Researcher: The target is an Hpt domain-containing protein from Ramlibacter, possibly just one domain of it: MTQLPPVVPGLDIERGLRQCGGRTPLYQALLRLYLQHSGGFGAELRGALARGDRAAAARMAHTLKGSSAQVGATRIEQLAAELESALRGQARVDDTLAQLAQLEPALSALLAALAPHLAPD

The starting binder is a nanobody: EVQLVESGGGLVQAGGSLRLSCAASGSSSISGPARWYRQAPGKQRELVASIFDFGGTAYVDSVKGRFTISRDNAENTLYLQMNSLKPEDTAVYYCWDWLSGSTRGDYWGQGTQVTVSS

Computed backbone of the complex, before any changes:
Amino acid sequence: MTQLPPVVPGLDIERGLRQCGGRTPLYQALLRLYLQHSGGFGAELRGALARGDRAAAARMAHTLKGSSAQVGATRIEQLAAELESALRGQARVDDTLAQLAQLEPALSALLAALAPHLAPD
Amino acid sequence: EVQLVESGGGLVQAGGSLRLSCAASGSSSISGPARWYRQAPGKQRELVASIFDFGGTAYVDSVKGRFTISRDNAENTLYLQMNSLKPEDTAVYYCWDWLSGSTRGDYWGQGTQVTVSS
């Protein structure tokens, strides 16, 4: 039986569990999918920006925003929303890279805190 | 403004199948995380299934192996395929998308009734 830690910085566990009707195994399954899908975000987004593919970068930010919201990763959700808005607007590449530099450590810390508790089943 | 409209419910005998649909009205799309909920008479609304933007899915134990949540982005439609239906699946089924849920709180449509007879 795997248990989530009582506190994970940047994750609103109470909100995530409430949205799952209090069902811990379901919430853990959602968190596992989140971990699996989100770990490469920074490298992939930098790659899209390096090739000038701003539309792809915006879609990546949109996906991170939505998946973060679903699991209760509220800090990452907010940073991804700001990044998506900047990418769909007229922000300079340097400004979007600065936003990514704030997002990457926060995401990495969250995923690192989650990984020991979310062994594949 | 976004309104979600559920359809595809009906009366079916135990063991049967139904496919529920959920469409967004207006200019909005179901592009974010989405979910199906259900509410049986006299009970609280409960989560049934979730789908992420990237297609990952999760289900409550009581429907695993019987229900499948899916999405067709081209048609802007969320689906719930329900197989091997049981009388305890009788409920009004509601769809939910993240935009409407995160910005409007407890906004719910009329849902679609599923009745499973023994």
């Amino acid at each position: 039986m795997t248990q989530l830690p009582p506190v994970v910085p940047g994750l609103d566990i109470e909100r995530g569990l409430r949205q799952c009707g209090g069902r811990t195994p379901l919430y853990q399954a959602l968190l596992r999918l989140y971990l699996q899908h989100s770990g490469g975000f920074g490298a992939e987004l930098r790659g899209a920006l390096a090739r000038g593919d701003r539309a792809a970068a915006a879609r990546m930010a949109h996906t991170l925003k939505g998946s973060s919201a679903q699991v209760g990763a509220t800090r990452i959700e907010q940073l991804a929303a700001e990044l998506e808005s900047a990418l769909r607007g007229q922000a300079r590449v340097d400004d979007t890279l600065a936003q990514l530099a704030q997002l990457e450590p926060a995401l990495s810390a969250l995923l690192a805190a989650l990984a020991p508790h979310l062994a594949p089943d | 403004e976004v309104q979600l409209v559920e359809s595809g419910g009906g009366l079916v005998q135990a063991g049967g199948s139904l496919r529920l649909s959920c469409a967004a009205s207006g200019s909005s799309s179901i592009s974010g995380p989405a979910r199906w909920y259900r509410q049986a008479p006299g009970k609280q609304r409960e989560l049934v299934a979730s789908i992420f933007d990237f297609g990952g899915t999760a289900y409550v134990d009581s429907v695993k192996g019987r229900f499948t949540i899916s999405r067709d982005n081209a048609e802007n439609t969320l689906y719930l395929q329900m197989n091997s239906l049981k009388p305890e699946d009788t409920a009004v089924y509601y769809c939910w998308d993240w935009l409407s849920g995160s910005t409007r709180g407890d906004y719910w449509g009329q849902g679609t009734q599923v009745t499973v007879s023994s």

How does it sit?

Modeller: All the structures and effects here come from computer prediction, and none is confirmed by experiment. Numbering runs sequentially along each chain, without an antibody scheme.

The nanobody lies against a mostly helical surface. In CDR2, F52 rests against target L30, L33, S67 and Q70, D53 against T63, F54 against L33 and H37, and A58 against L30. In CDR1, P33 meets target G66 and Q70, and R35 hydrogen-bonds to the backbone of Q70. W98 in CDR3 covers target A69. From the framework, L47 reaches target C20 and L26, and V60 reaches R23.

Researcher: What happens with S31V in CDR1 and F52V in CDR2?

Modeller: The pair is predicted to weaken binding, so the starting design remains the current lead. Binder S31 only grazes target H62, whereas F52 spans L30, L33, S67 and Q70. The variant cannot be placed reliably, so its contacts are unknown. Valine is probably too short to replace the ring, though either mutation could be responsible.

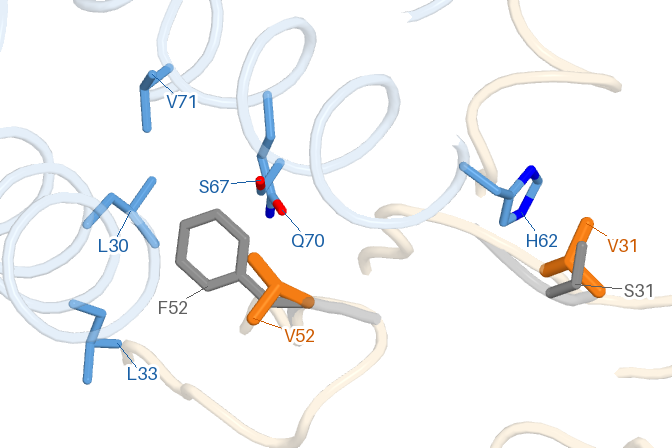
S31V and F52V laid onto the earlier pose near target L30, L33, H62 and Q70, with old side chains gray, new ones orange and target residues blue. Here and below, any dashes link polar atoms that lie close in one sampled model; a bond that most other predictions lack is treated as absent in the text.

Researcher: And D53N alone, in CDR2?

Modeller: It is predicted to impair binding and is dropped. The aspartate rests against target T63, and with asparagine no dependable pose emerges. The two are nearly the same size, which suggests that the charge or hydrogen-bonding pattern matters.

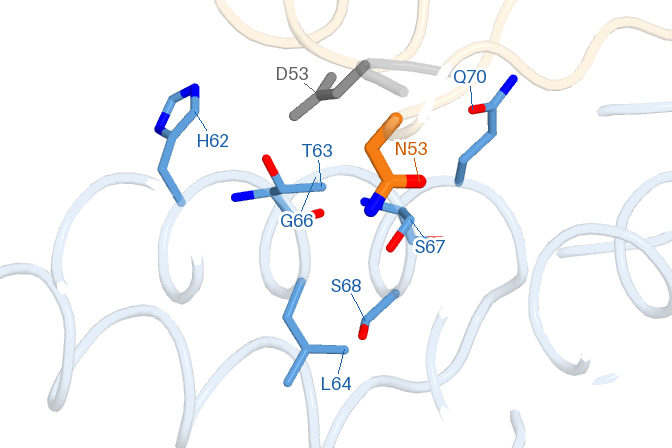
D53N laid onto the earlier pose, near target H62, T63 and S67.

Researcher: What about G56R, further along that loop?

Modeller: That is predicted to be harmful, and the glycine stays. Binder G56 has only a faint contact with target L33, and the arginine variant has no trustworthy placement. A long, charged side chain may be hard to fit there, or the loop may need glycine's backbone freedom.

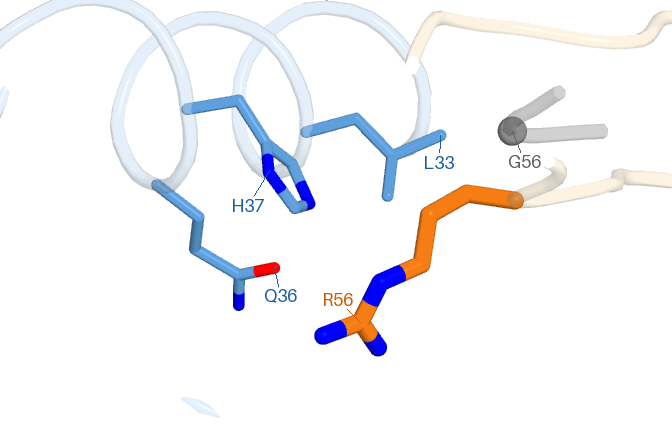
G56R with target L33, Q36 and H37.

Researcher: How do A34G in CDR1 and S102G in CDR3 fare?

Modeller: They are predicted to strengthen binding greatly, and this design becomes the current lead. Neither original residue has a consistent target contact. Afterwards, binder G34 just brushes target Q70, and G102 still has no partner. Elsewhere, binder F54 now also reaches target T63 and S67. Glycine may let the loops settle closer, but that would be indirect, and the credit cannot be divided between the mutations.

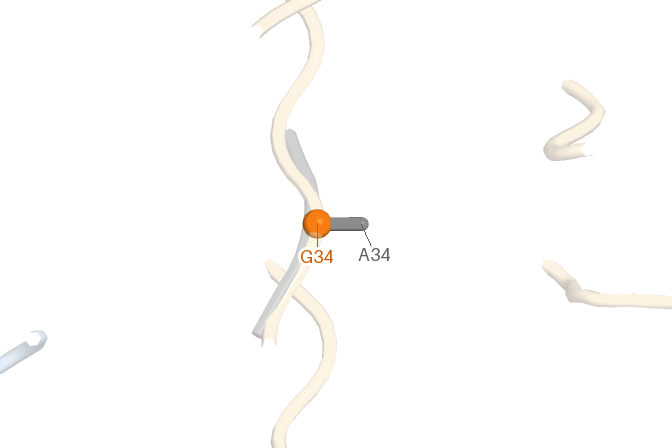
A34G, with no target residue close enough to be drawn.

Researcher: What does D53N do on this new background?

Modeller: A large weakening of binding is predicted, and the current lead stands. Binder D53 still lies against target T63, and the asparagine version again cannot be positioned with confidence. The added glycines do not appear to make the aspartate dispensable.

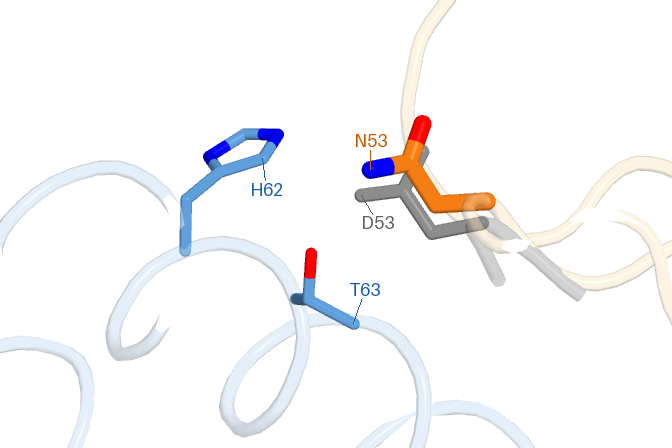
D53N laid onto the earlier pose, beside target H62 and T63.

Researcher: Suppose CDR2 takes F52D and F54L.

Modeller: That design is predicted to impair binding severely and is set aside. In the current lead, F52 contacts target L30, L33, S67, Q70 and V71, while F54 covers L33, H37, T63 and S67. The variant's pose is unresolved. Burying a carboxylate among leucines is usually costly, and leucine lacks phenylalanine's broad, flat face, so both mutations could contribute.

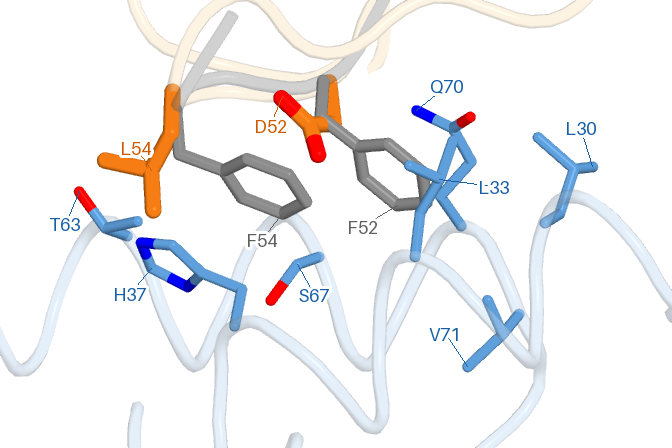
F52D and F54L laid onto the earlier pose, near target L30, L33, H37, S67 and V71.

Researcher: What about L99F and D106E, both in CDR3?

Modeller: These are predicted to improve binding, and both carry into the current lead. Binder L99 only skims target K65, while the larger F99 lies against it. D106 has no regular partner, but E106, one carbon longer, hydrogen-bonds to target Q19. Binder W98 also trades contact with target G66 for R15, and binder R104 forms a salt bridge with target E77. Extra reach plausibly helps at either mutated position, though neither is isolated.

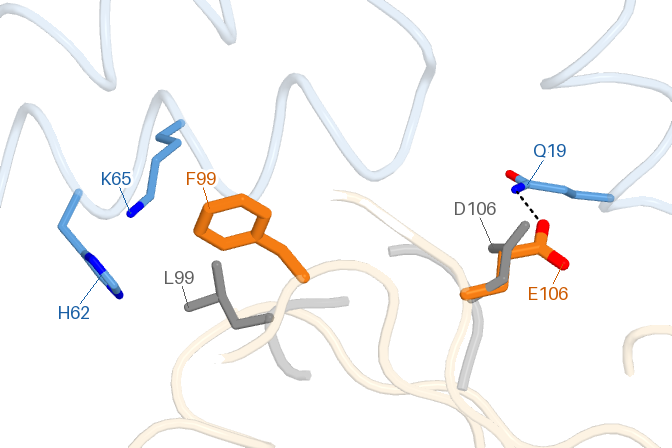
L99F and D106E with target Q19, H62 and K65.

Researcher: And D53S in CDR2?

Modeller: It is predicted to be very harmful, so aspartate is retained. The original side chain meets target T63, and the serine variant yields no reliable arrangement. A smaller polar group fails to substitute, just as the similarly sized amide does. The carboxylate may matter, perhaps by shaping the loop, but the T63 contact alone does not explain this sensitivity.

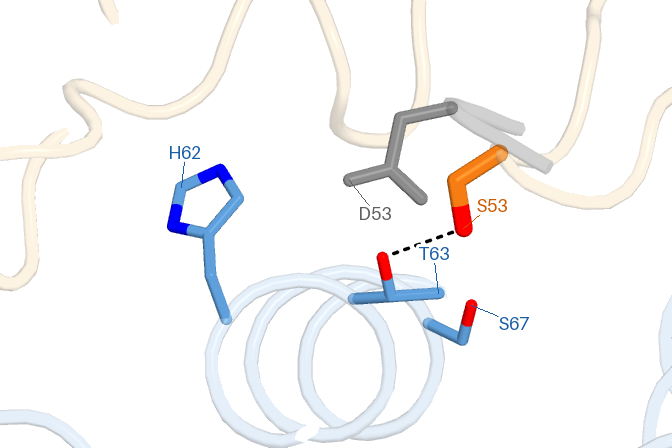
D53S with target H62, T63 and S67.

Researcher: How about F52L in CDR2 with R104Y in CDR3?

Modeller: Binding is predicted to weaken sharply, leaving the current lead in place. Binder F52 fills the patch around target L30, L33 and V71. R104 pairs with target E77, although it also sits near the like-charged R15. The variant's placement is too uncertain to read. Leucine may underfill the patch despite being hydrophobic, and tyrosine cannot form the salt bridge.

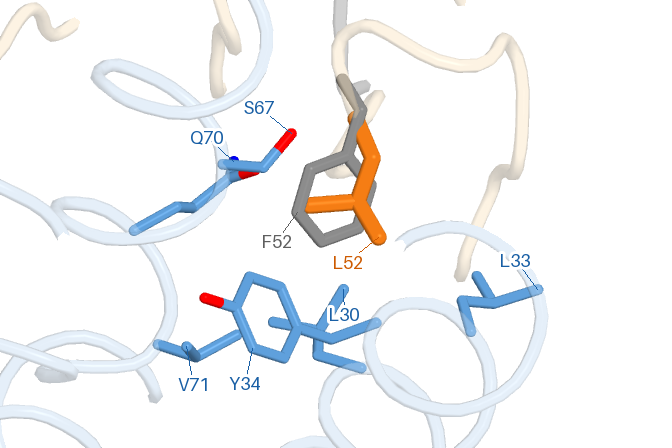
F52L with target L30, L33, S67, Q70 and V71.

Researcher: What comes of I51S and D53Q in CDR2?

Modeller: They are predicted to impair binding badly, and neither is kept. Binder I51 makes a backbone hydrogen bond to target Q70, and D53 adjoins T63. No convincing pose survives the mutations. Serine has the same backbone groups as isoleucine, so any harm from it would probably come through local structure. Glutamine again removes the charge at position 53.

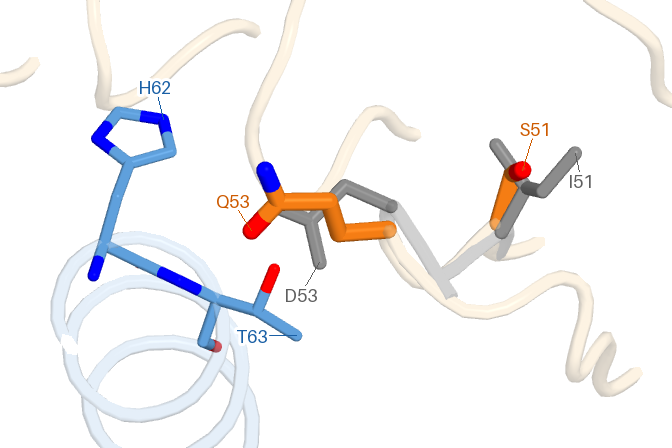
I51S and D53Q laid onto the earlier pose, near target H62 and T63.

Researcher: And F54Y in CDR2 with R104P in CDR3?

Modeller: This combination is predicted to be harmful, and the current lead holds. Binder Y54 hydrogen-bonds to the backbone of target L33 and keeps H37, but loses phenylalanine's contacts with T63 and S67. P104 only grazes target E77, where arginine makes a salt bridge. Binder S31 also loses a backbone hydrogen bond to target H62. The new hydrogen bond apparently does not repay these losses, and proline may also constrain CDR3.

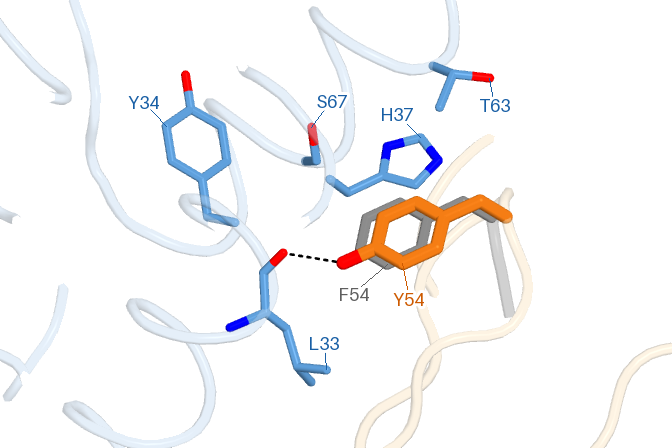
F54Y with target L33, H37, T63 and S67.

Researcher: What do R104G and E106W do in CDR3?

Modeller: They are predicted to weaken binding substantially and are discarded. Binder G104 gives up the salt bridge to target E77. W106 loses the hydrogen bond to target Q19 and merely brushes A69. Binder W96 gains contact with Q19, but R35 loses its hydrogen bond to that residue, and W98 leaves target R15. This polar edge seems to favor matched polar partners over added bulk.

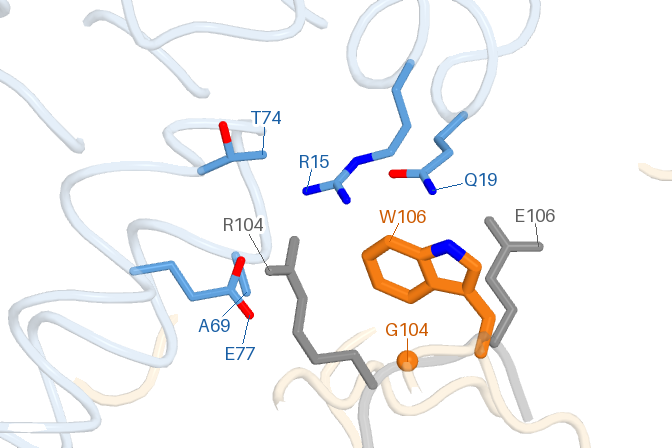
R104G and E106W with target R15, Q19, A69 and E77.

Researcher: What about A58V, at the end of CDR2?

Modeller: It is predicted to be helpful and joins the current lead. Alanine touches only target L30, while valine reaches L26, A29 and L30. Binder S100 also gains a hydrogen bond to target E77, while V60 loses contact with target R23. As the only mutation, valine gets the credit, probably because its extra methyl groups fill out this hydrophobic patch.

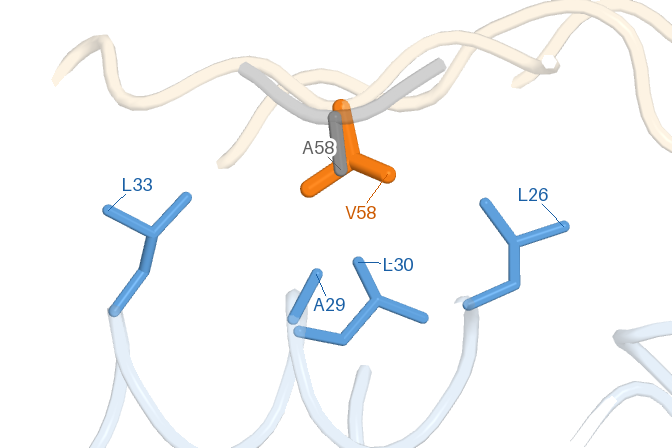
A58V with target L26, A29, L30 and L33.

Researcher: How do I30R in CDR1 and R104S in CDR3 turn out?

Modeller: They are predicted to impair binding markedly, so both are dropped. In the current lead, binder I30 lightly touches target H62, and R104 now only skims E77. The variant has no dependable pose, and those faint contacts do not explain so large an effect.

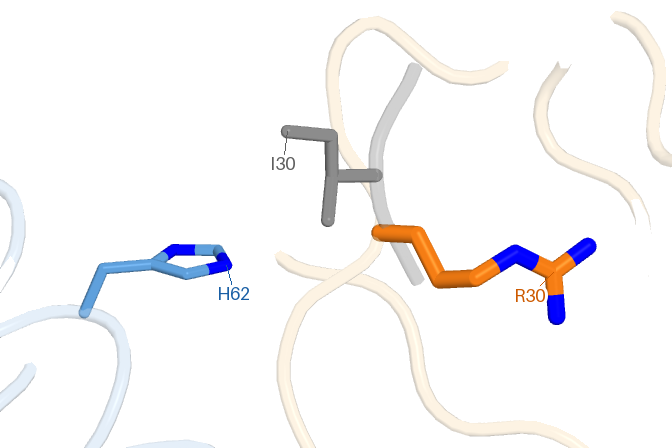
I30R laid onto the earlier pose, beside target H62.

Researcher: And I30T in CDR1 with E106L in CDR3?

Modeller: Weaker binding is predicted, and the current lead is unchanged. Binder T30 turns a glancing contact with target H62 into a backbone hydrogen bond. L106, however, cannot hydrogen-bond through its side chain and only brushes target Q19. Binder W98 trades target R15 for Q70, and S100 loses its bond to target E77. The CDR3 losses probably outweigh the CDR1 gain.

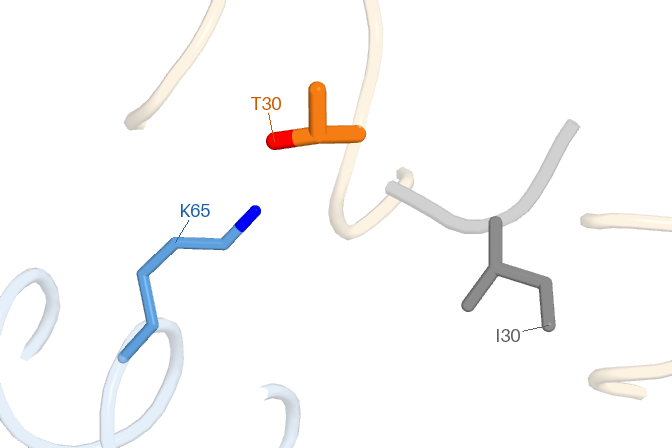
I30T, with the old binder laid onto the new pose, near target K65.

Researcher: What happens with F54V in CDR2 and W96N at the base of CDR3?

Modeller: The pair is predicted to be highly harmful and is not kept. Binder F54 spans target L33, H37, T63 and S67, while W96 has only slight contact with Q19 and Q70. The variant cannot be placed reliably. Valine probably cannot cover the ring's footprint, and the tryptophan may help support the binder's own loops.

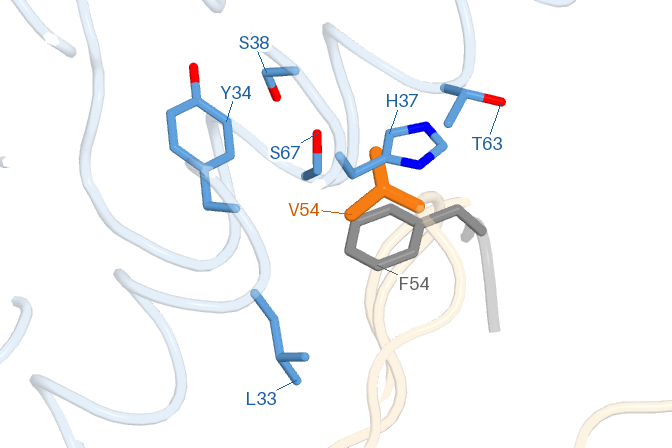
F54V laid onto the earlier pose, near target L33, H37, T63 and S67.

Researcher: What about V58A in CDR2 with E106N in CDR3?

Modeller: This design is predicted to weaken binding greatly, and the current lead stays. Binder A58 retains target L30 but lets go of L26 and A29, and N106 loses the hydrogen bond to target Q19. Binder V60 regains target R23, but W98 loses R15 and S100 loses its bond to E77. Undoing the valine probably accounts for part of this, and asparagine may be too short to reach Q19.

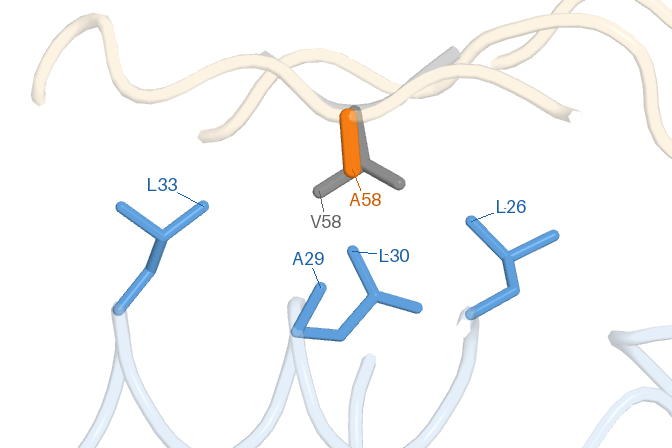
V58A with target L26, A29, L30 and L33.

Researcher: And I30F in CDR1 with D53W in CDR2?

Modeller: They are predicted to impair binding severely and are left out. Binder I30 grazes target H62 and D53 rests on T63, but with the two aromatics no credible pose appears. Crowding is possible, though smaller replacements for D53 also fare poorly, so losing the aspartate may be enough.

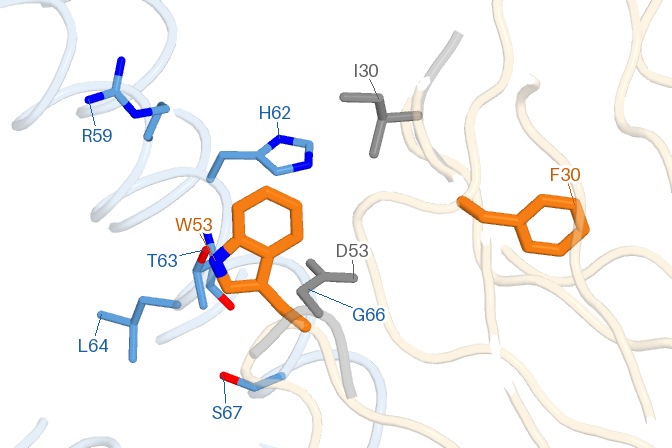
I30F and D53W laid onto the earlier pose, near target H62, T63 and S67.

Researcher: Which design is best overall?

Modeller: The one carrying A34G, A58V, L99F, S102G and D106E. It is predicted to bind far more strongly than the start, and its interface is modelled with confidence.

Its sequence is: EVQLVESGGGLVQAGGSLRLSCAASGSSSISGPGRWYRQAPGKQRELVASIFDFGGTVYVDSVKGRFTISRDNAENTLYLQMNSLKPEDTAVYYCWDWFSGGTRGEYWGQGTQVTVSS

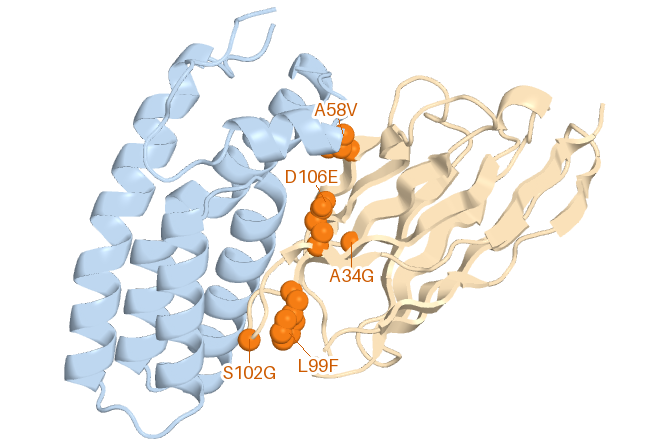
The final complex, with the target pale blue, the binder pale orange and side chains that differ from the start as orange spheres.

Researcher: What does this target want from a binder?

Modeller: The predictions favor hydrophobic coverage from CDR2. Binder F52 lies against target L30, L33, S67 and V71, F54 against L33, H37, T63 and S67, and V58 against L26, A29 and L30, with framework L47 also on L26. Between the rings, aspartate is preferred at binder position 53, beside target T63.

Around that core, they favor well-matched polar groups. Binder R35 and the I51 backbone hydrogen-bond to target Q70, Y37 and E106 hydrogen-bond to Q19, and E46 forms a salt bridge with R23. Binder W98 rests on target R15 and A69, S100 meets K65, and both hydrogen-bond to E77. The glycines at binder positions 34 and 102 are favored as a pair, as are F99 and E106.

The clearest things to avoid are replacing binder D53 and putting arginine at position 56. Designs that alter F52, F54 or R104, or replace E106, also score worse in the predictions, although each carries a second mutation that may share the blame.